Designing a minibinder against a GntR family regulator

The target is a GntR family transcriptional regulator from Alphaproteobacteria, or possibly one domain of it. The site is a mostly helical stretch of surface that mixes small and nonpolar side chains with charged ones. All structures and outcomes described here are computational predictions, and none comes from an experiment.

Target sequence: MIFPQSKTEVSRIDVLHAKETQFLRLSIELEVTRCLAVAKDATRLADARVCYARQEAALAVNDLDQFATLDRAFHASLYKAAGVENLWMIVAARSGHIDRLRNLNLPDPGKSASIMDCHRRILDAIAAGDTDGVQAVVREHLSGMLAQVGRIMERYPEYF

Starting binder, 85 residues: SEEEEEEKEELLKKLAKAQAKILKAVYYAKTGEELDITEDEVYDYLDEKFEDYTAKELVEDAKSNPSDDEALALIKEIKEFKKEQ

Predicted starting complex, target first:
């Protein structure tokens, strides 16, 4: 993590922008995962399962930078599987602020385990065709970051 | 030291588990077929390949996650290793 190395090189995080991006992401990913669960086609999850396994490997060696990169790849793979890869490109282009918030929070104890638990539950619900279950997990997964904004701002005031 | 050997063994177990999952996922993604490989087979291969590495050196090597092509090549290497046993 390079955030604390130089204050003069760090742009400020725009919380309102981050909240809007997360709202957009949640809205799209609820439909993405619902559609994947309706299709109930395990072959569509192949790339997401590769990302998941690679995230486990990154954690085995405490490589949080690679973990964060693979986290974005995991979500991107779901958009692609649902046929809306170009929407991921739009979301990703707007994700600078929310991604920086996520990266500041990632070293917190238990955070990576919580992310992996949510990823596993998303994959399981899609494979089982559980549309209500997957949407509940997606809400939990994507809303958890915004609940931590106050703590992040208190801990790292120099970024806001 | 005994503590360093235990640390390396625990790391190898974690890596074998993670690598087996990567190999199975990549193989299925590329071929549509399930890979017949076990965590123990991956562990035995890694234990031999990295016999002279310290835990620190193993961590640094493991941060270079294999590409999909490297994973497919690794599957072949592990199967050849198994035949030689």
């Amino acid at each position: 993590m390079i955030f604390p190395q130089s204050k003069t090189e760090v742009s400020r995080i725009d919380v309102l922008h981050a909240k809007e991006t997360q709202f957009l992401r949640l809205s799209i990913e609820l439909e993405v995962t619902r559609c994947l669960a309706v299709a109930k086609d395990a072959t569509r999850l192949a790339d997401a399962r590769v990302c998941y396994a690679r995230q486990e490997a990154a954690l085995a060696v405490n490589d949080l930078d690679q973990f964060a990169t693979l986290d974005r790849a995991f979500h991107a793979s779901l958009y692609k599987a649902a046929g809306v890869e170009n929407l991921w490109m739009i979301v990703a282009a707007r994700s600078g602020h929310i991604d920086r918030l996520r990266n500041l929070n990632l070293p917190d104890p238990g955070k990576s385990a919580s992310i992996m638990d949510c990823h596993r539950r998303i994959l399981d619900a899609i494979a089982a065709g559980d549309t209500d279950g997957v949407q509940a997990v997606v809400r939990e997964h994507l809303s958890g970051m915004l609940a931590q904004v106050g703590r992040i701002m208190e801990r790292y005031p120099e970024y806001f | 030291s005994e503590e360093e050997e235990e640390e390396k063994e625990e790391l190898l177990k974690k890596l074998a588990k993670a690598q087996a999952k990567i190999l199975k996922a990549v193989y299925y993604a590329k071929t549509g077929e399930e890979l017949d490989i076990t965590e123990d087979e991956v562990y035995d291969y890694l234990d031999e390949k990295f016999e002279d590495y310290t835990a620190k050196e193993l961590v640094e090597d493991a941060k270079s996650n294999p590409s999909d092509d490297e994973a497919l090549a690794l599957i072949k290497e592990i199967k050849e290793f198994k035949k030689e046993q």

The binder's first helix lies along the site. Its Ala18 rests on target Ala57, Ile22 on Ala53 and Arg54, Ala25 and Val26 on Val50, and Tyr28 on Thr43 and Ala46, while Lys21 forms a salt bridge with target Glu56. Further along the binder, Val59 meets target Val61 and Lys63 meets target Asp63. Target Arg54 also makes a hydrogen bond to the backbone of binder Pro66 and a salt bridge with binder Asp68.

Every swap is made in the binder, and each trial is built on and compared with the current lead, which at first is the starting design.

In the first trial, Lys63 to Ala probably impairs binding. The lysine, in the third helix, lies against target Asp63, whereas the short alanine touches target Val61 instead. Binder Asn65 gains a hydrogen bond to the backbone of target Arg54, but this apparently does not make up for losing a long, positive side chain beside an acidic one. The swap is dropped.

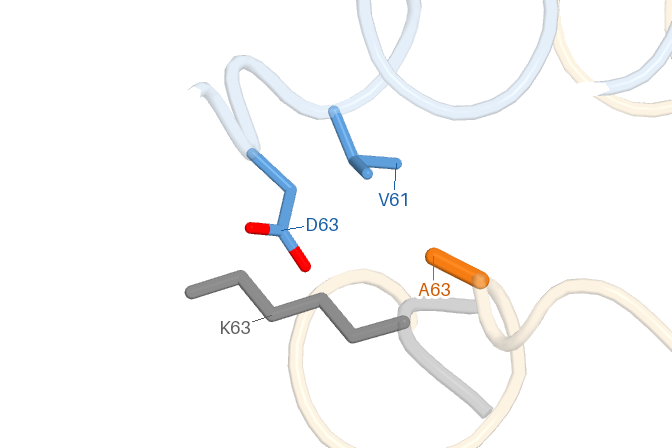
Lys63 to Ala with target Val61 and Asp63, showing the old side chain in gray, the new one in orange and the target in blue, as in all the close-ups. Only one of the repeated predictions is pictured each time, with dashes for its possible hydrogen bonds; a bond that most other predictions lack is treated as absent in the text.

Lys63 to Leu, within the binder's binding region, is predicted to disfavor binding. Leucine makes no lasting contact with the target, although neighboring binder Ser64 now touches target Val61. Both nonpolar replacements lose the contact with target Asp63, which suggests that nonpolar bulk is no substitute for lysine here. Lys63 stays.

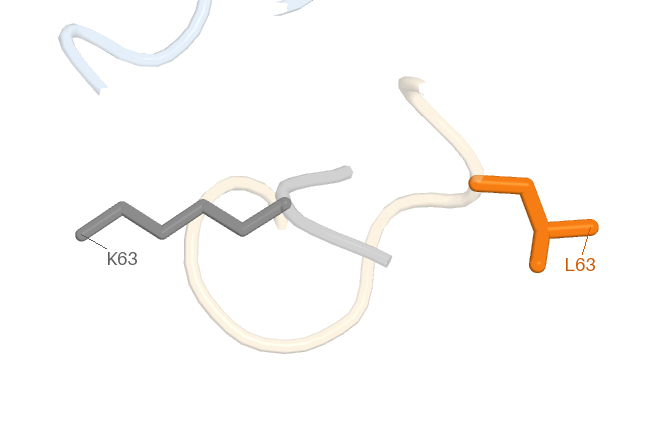
Lys63 to Leu, with the old binder laid onto the new pose and no target residue close enough to be drawn.

The next trial combines Tyr28 to Leu, Val59 to Ala and Asp68 to Glu, and the predicted outcome is a much less stable complex. Leu28 loses the tyrosine's hold on target Thr43 and Ala46, and Ala59 only grazes target Val61. In the fourth helix, Glu68 gives up the salt bridge with target Arg54 and sits near target Asp47, a like charge. Keeping a charge evidently need not keep its pairing, though the blame cannot be divided among these swaps. None is kept.

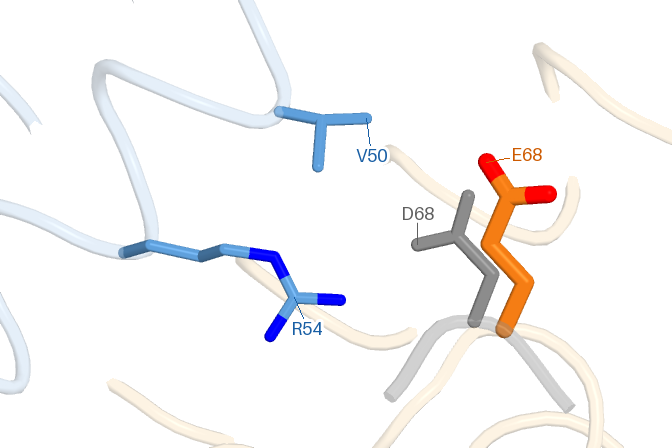
Asp68 to Glu, with target Val50 and Arg54.

Following Ala25 to Gly, Tyr28 to Leu and Asp68 to Ala, predicted binding is greatly reduced. Gly25 lacks the methyl group that rested on target Val50, and binder Val26 loses its contact there too. Leu28 only brushes target Ala42, and Ala68 cannot form the salt bridge to target Arg54. Glycine also tends to loosen a helix, so there are several plausible causes. The current lead stands.

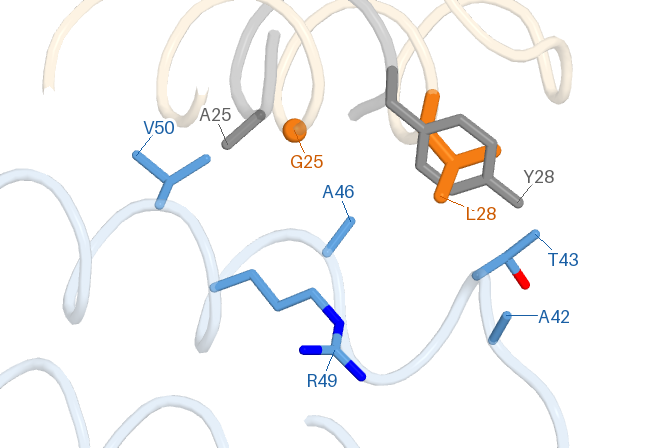
Ala25 to Gly and Tyr28 to Leu, with target Ala42, Thr43, Ala46, Arg49 and Val50.

Together, Glu41 to Asp, Val59 to Ala and Asn65 to Ser probably impair binding. Position 41, in the second helix, stays clear of the target with either residue. In the loop, Ser65 makes a hydrogen bond to target Arg54, which the asparagine only skimmed, but Ala59 no longer reaches target Val61. That lost nonpolar contact may outweigh the new bond, although no swap is tested alone here. All three are discarded.

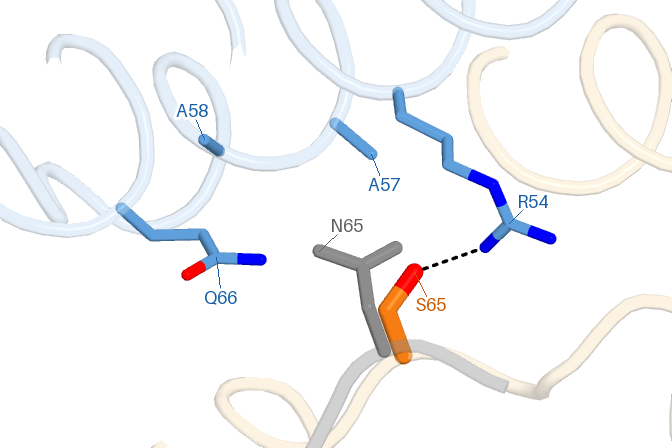
Asn65 to Ser, with target Arg54, Ala57, Ala58 and Gln66.

Ile22 to Leu, in the middle of the binding region, is predicted to favor binding. Both side chains lie against target Ala53 and Arg54, so the contacts do not explain the gain. Leucine branches further from the backbone and suits a helix well, which may help it settle into the same space. This design becomes the current lead.

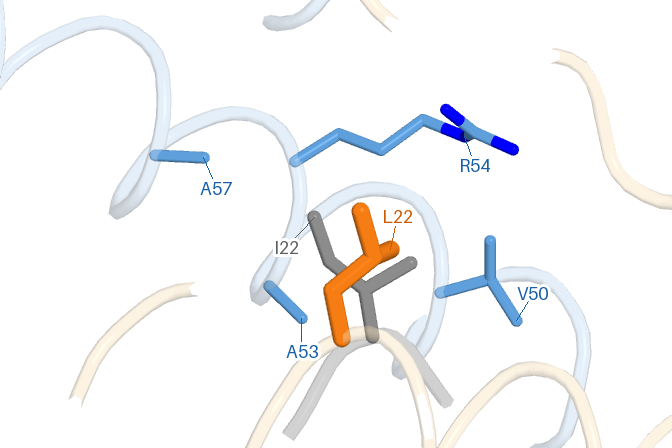
Ile22 to Leu, with target Val50, Ala53, Arg54 and Ala57.

The computed outcome of Val59 to Met is a complex of about the same stability. In the current lead, Val59 makes only glancing contact with target Val61, and the longer methionine sits properly against it. Fuller contact at this spot seems to add little, perhaps because a flexible side chain pays a price for being held still. Val59 is retained.

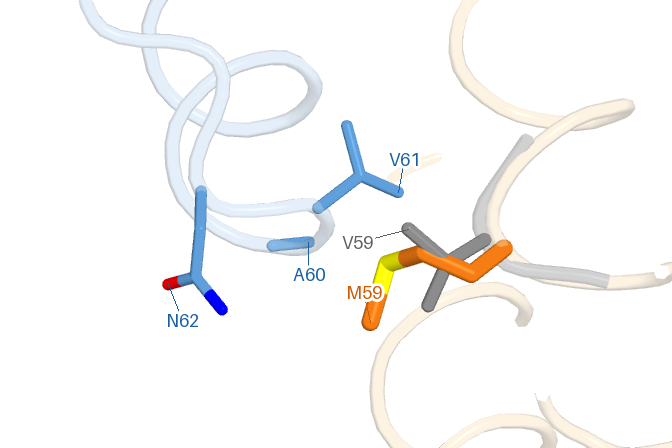
Val59 to Met, with target Ala60, Val61 and Asn62.

Following Lys14 to Arg, Leu22 to Val and Pro66 to Gln, predicted binding is enhanced. Where Lys14 leaned on target Ala60, Arg14 donates a hydrogen bond to that residue's backbone. Val22 keeps the contacts with target Ala53 and Arg54. Binder Gln66 keeps the backbone hydrogen bond to target Arg54 and adds one through its side chain.

Nearby, binder Asn65 trades a hydrogen bond it had with target Arg54 for one with the target's own Gln66, and binder Lys63 loses a contact with target Val61. The new polar bonds could account for the gain, but no single swap can take the credit. All three are carried forward in the current lead.

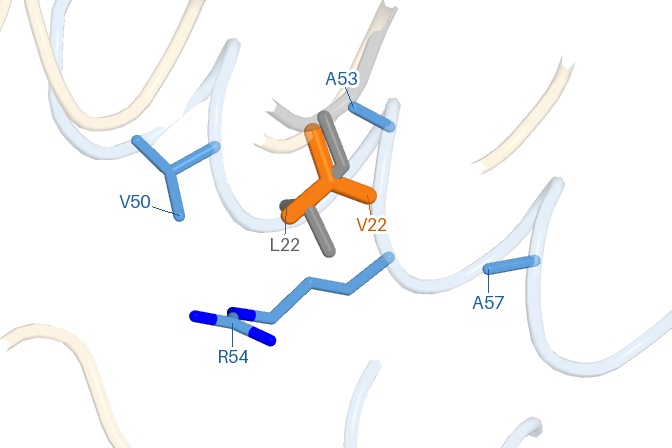
Leu22 to Val, with target Val50, Ala53, Arg54 and Ala57.

Combining Arg14 to Lys, Asp61 to Glu and Asn65 to Pro probably impairs binding. Lys14 touches target Ala60 without the hydrogen bond, and binder position 61 remains off the interface. Pro65 cannot supply the asparagine's bond to target Gln66. Binder Gln66 picks up that partner but loses its side-chain bond to target Arg54. Binder Tyr28 and Lys63 also come away from target Ala46 and Asp63, hinting at a wider shift in the fit. The swaps are set aside.

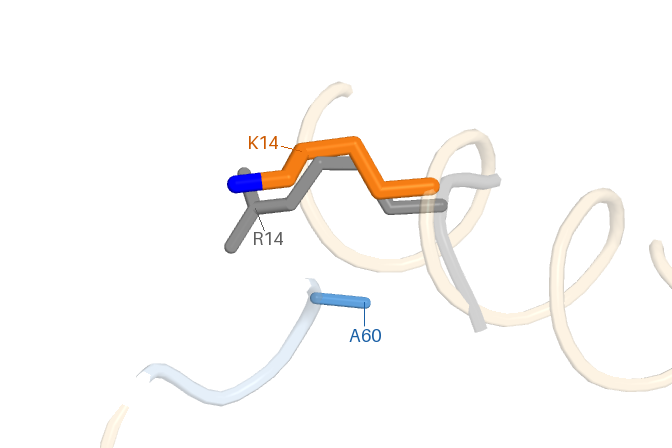
Arg14 to Lys, with target Ala60.

Arg14 to Lys alone, at one end of the binding region, is predicted to have a roughly neutral influence. This time the lysine both rests on target Ala60 and bonds to its backbone. Either long, basic side chain seems able to serve, so this swap alone is unlikely to explain the previous trial. The current lead keeps Arg14.

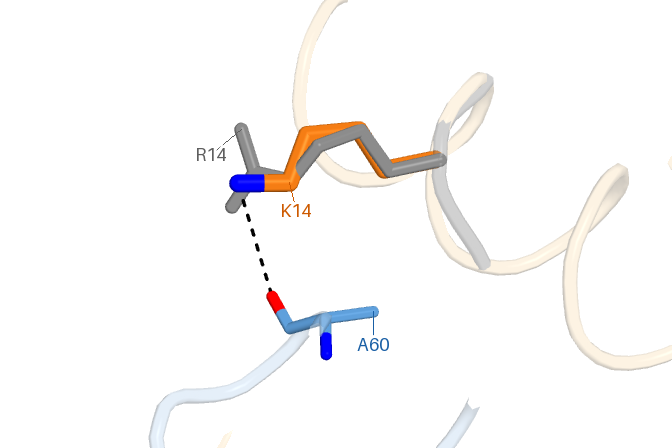
Arg14 to Lys as a single swap, with target Ala60.

The predicted outcome of Arg14 to Asn, Val26 to Tyr and Tyr28 to Phe is a strongly destabilized complex. Asn14 appears too short for the bond to target Ala60, bulky Tyr26 only skims target Val50, and Phe28 leaves target Ala46. Binder Leu15 gains a contact with target Val61, but the loop loses its side-chain bonds to target Gln66 and Arg54. The first helix may be seated differently, though which swap is responsible is unclear. None goes forward.

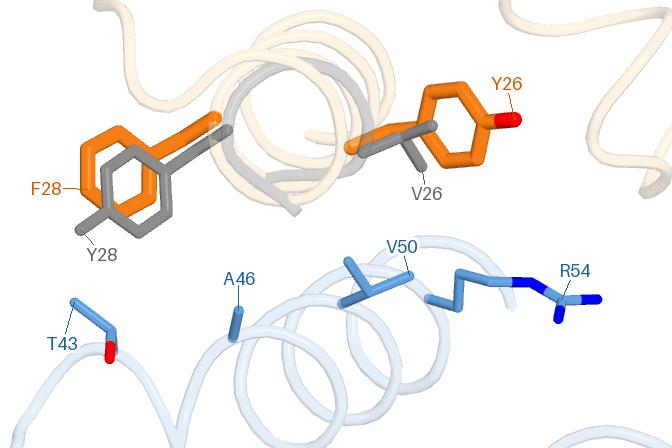
Val26 to Tyr and Tyr28 to Phe, with target Thr43, Ala46, Val50 and Arg54.

Following Leu11 to Thr, Ala29 to Val and Asp68 to Trp, computed binding is sharply reduced. Thr11 loses the leucine's faint contact with target Ala60 and Val61, while Val29 touches target Ala46 as the alanine did. Trp68 lies on target Val50 and forfeits the salt bridge with target Arg54. The loop again loses its side-chain bonds to target Gln66 and Arg54. Added contacts around target Ala60 and Val61 seem a poor exchange for these polar links, and the current lead is unchanged.

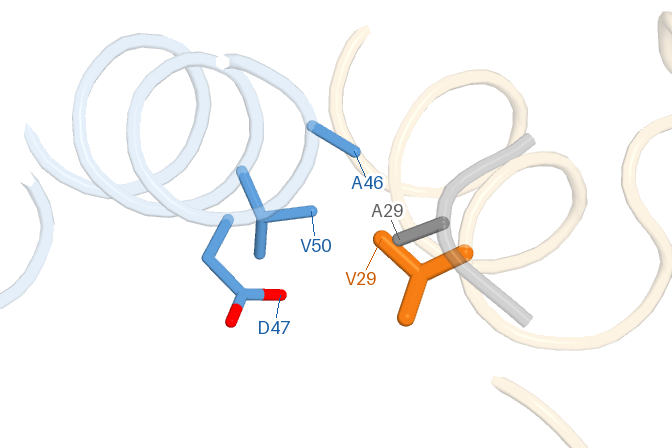
Ala29 to Val, with target Ala46, Asp47 and Val50.

Binder Gln66 to Arg probably makes little difference to binding. The side-chain hydrogen bond to target Arg54 disappears, while the backbone bond survives. Proline, glutamine and arginine all support that backbone bond, which suggests that the loop's placement matters more than this side chain. The glutamine is kept.

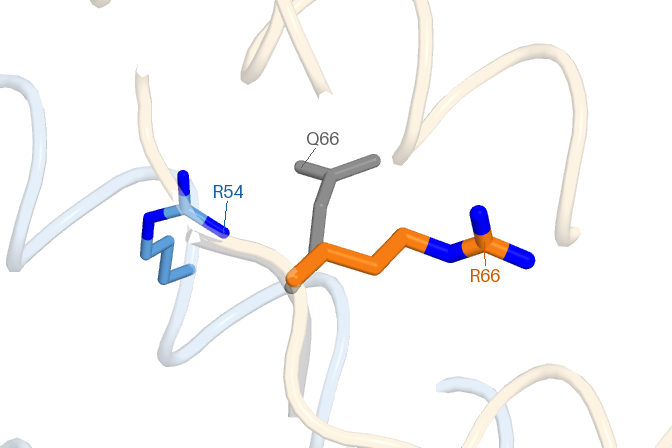
Binder Gln66 to Arg, with target Arg54.

Asn65 to Pro alone, in the binding loop, is predicted to disfavor binding. Its bond to target Gln66 passes to binder Gln66, and the backbone bond to target Arg54 moves from binder Gln66 to Ser67. Binder Tyr28 and Lys63 once more lose target Ala46 and Asp63. Proline restricts the backbone and probably reshapes the loop, which could also explain the earlier three-swap trial that contained it. Asn65 stays.

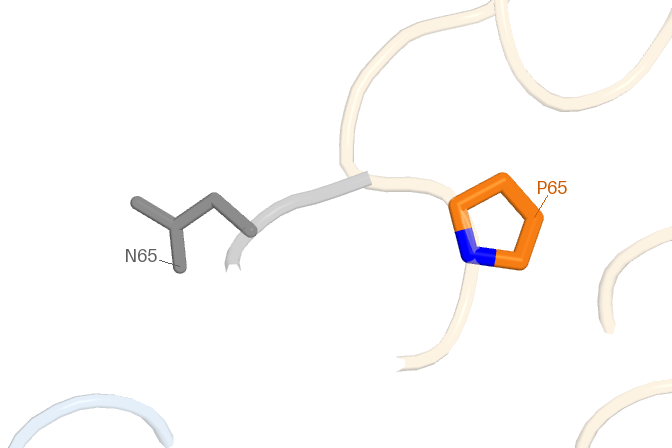
Asn65 to Pro, with the old binder laid onto the new pose and no target residue near enough to be drawn.

The computed outcome of Lys21 to Arg, Ala29 to Val and Lys63 to Arg is a far less stable complex. Arg21 keeps the salt bridge with target Glu56, and Val29 touches target Val50 as well as Ala46. Arg63 still meets target Asp63, and it now touches target Val61 and bonds to the backbone of target Val61 and Asn62. These richer contacts do not explain the result. Both trials containing Val29 fare badly, so crowding there is a suspect, but it is never tested alone. The swaps are not kept.

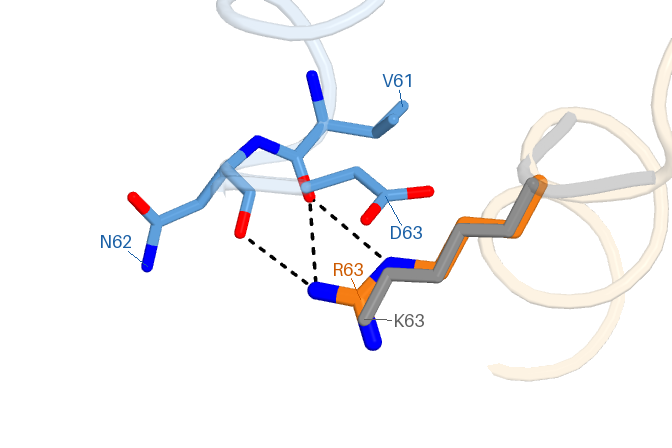
Lys63 to Arg, with target Val61, Asn62 and Asp63.

The best design overall carries Lys14 to Arg, Ile22 to Val and Pro66 to Gln relative to the start. It is predicted to bind far better than the starting design, and its interface is modelled with confidence.

Final sequence: SEEEEEEKEELLKRLAKAQAKVLKAVYYAKTGEELDITEDEVYDYLDEKFEDYTAKELVEDAKSNQSDDEALALIKEIKEFKKEQ

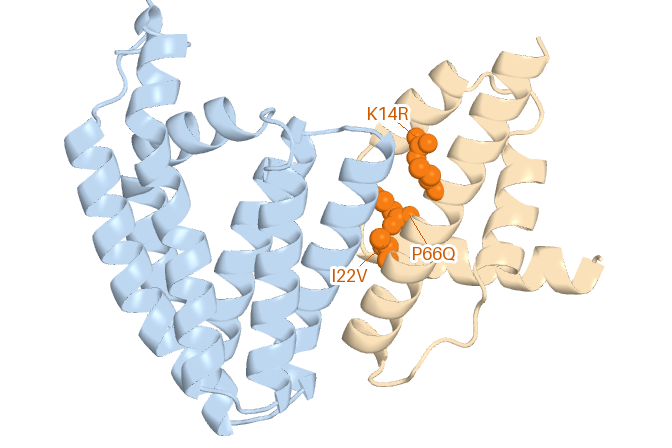
The whole final complex, with the target in pale blue, the binder in pale orange and the side chains that differ from the start as orange spheres.

The predictions favor a binder helix that presents compact nonpolar side chains to target Ala46, Val50, Ala53 and Ala57. Binder Ala18, Ala25, Val26 and Ala29 fill this role, along with leucine or valine at position 22, and Tyr28 adds contact with target Ala46. Positive side chains flank this strip: binder Lys21 for target Glu56, arginine or lysine at position 14 for the backbone of target Ala60, and binder Lys63 beside target Asp63. Target Arg54 is best met by binder Asp68 and the loop backbone at position 66, with binder Asn65 reaching target Gln66.

The clearest things to avoid, on these predictions, are alanine or leucine at binder position 63 and proline at 65. Replacing Tyr28 or Asp68, putting glycine at 25, or enlarging 26 or 29 also looks risky, although that evidence comes only from combined swaps. Extra contacts alone do not reliably improve predicted binding, and the favored designs preserve both the close nonpolar fit and the polar links around it.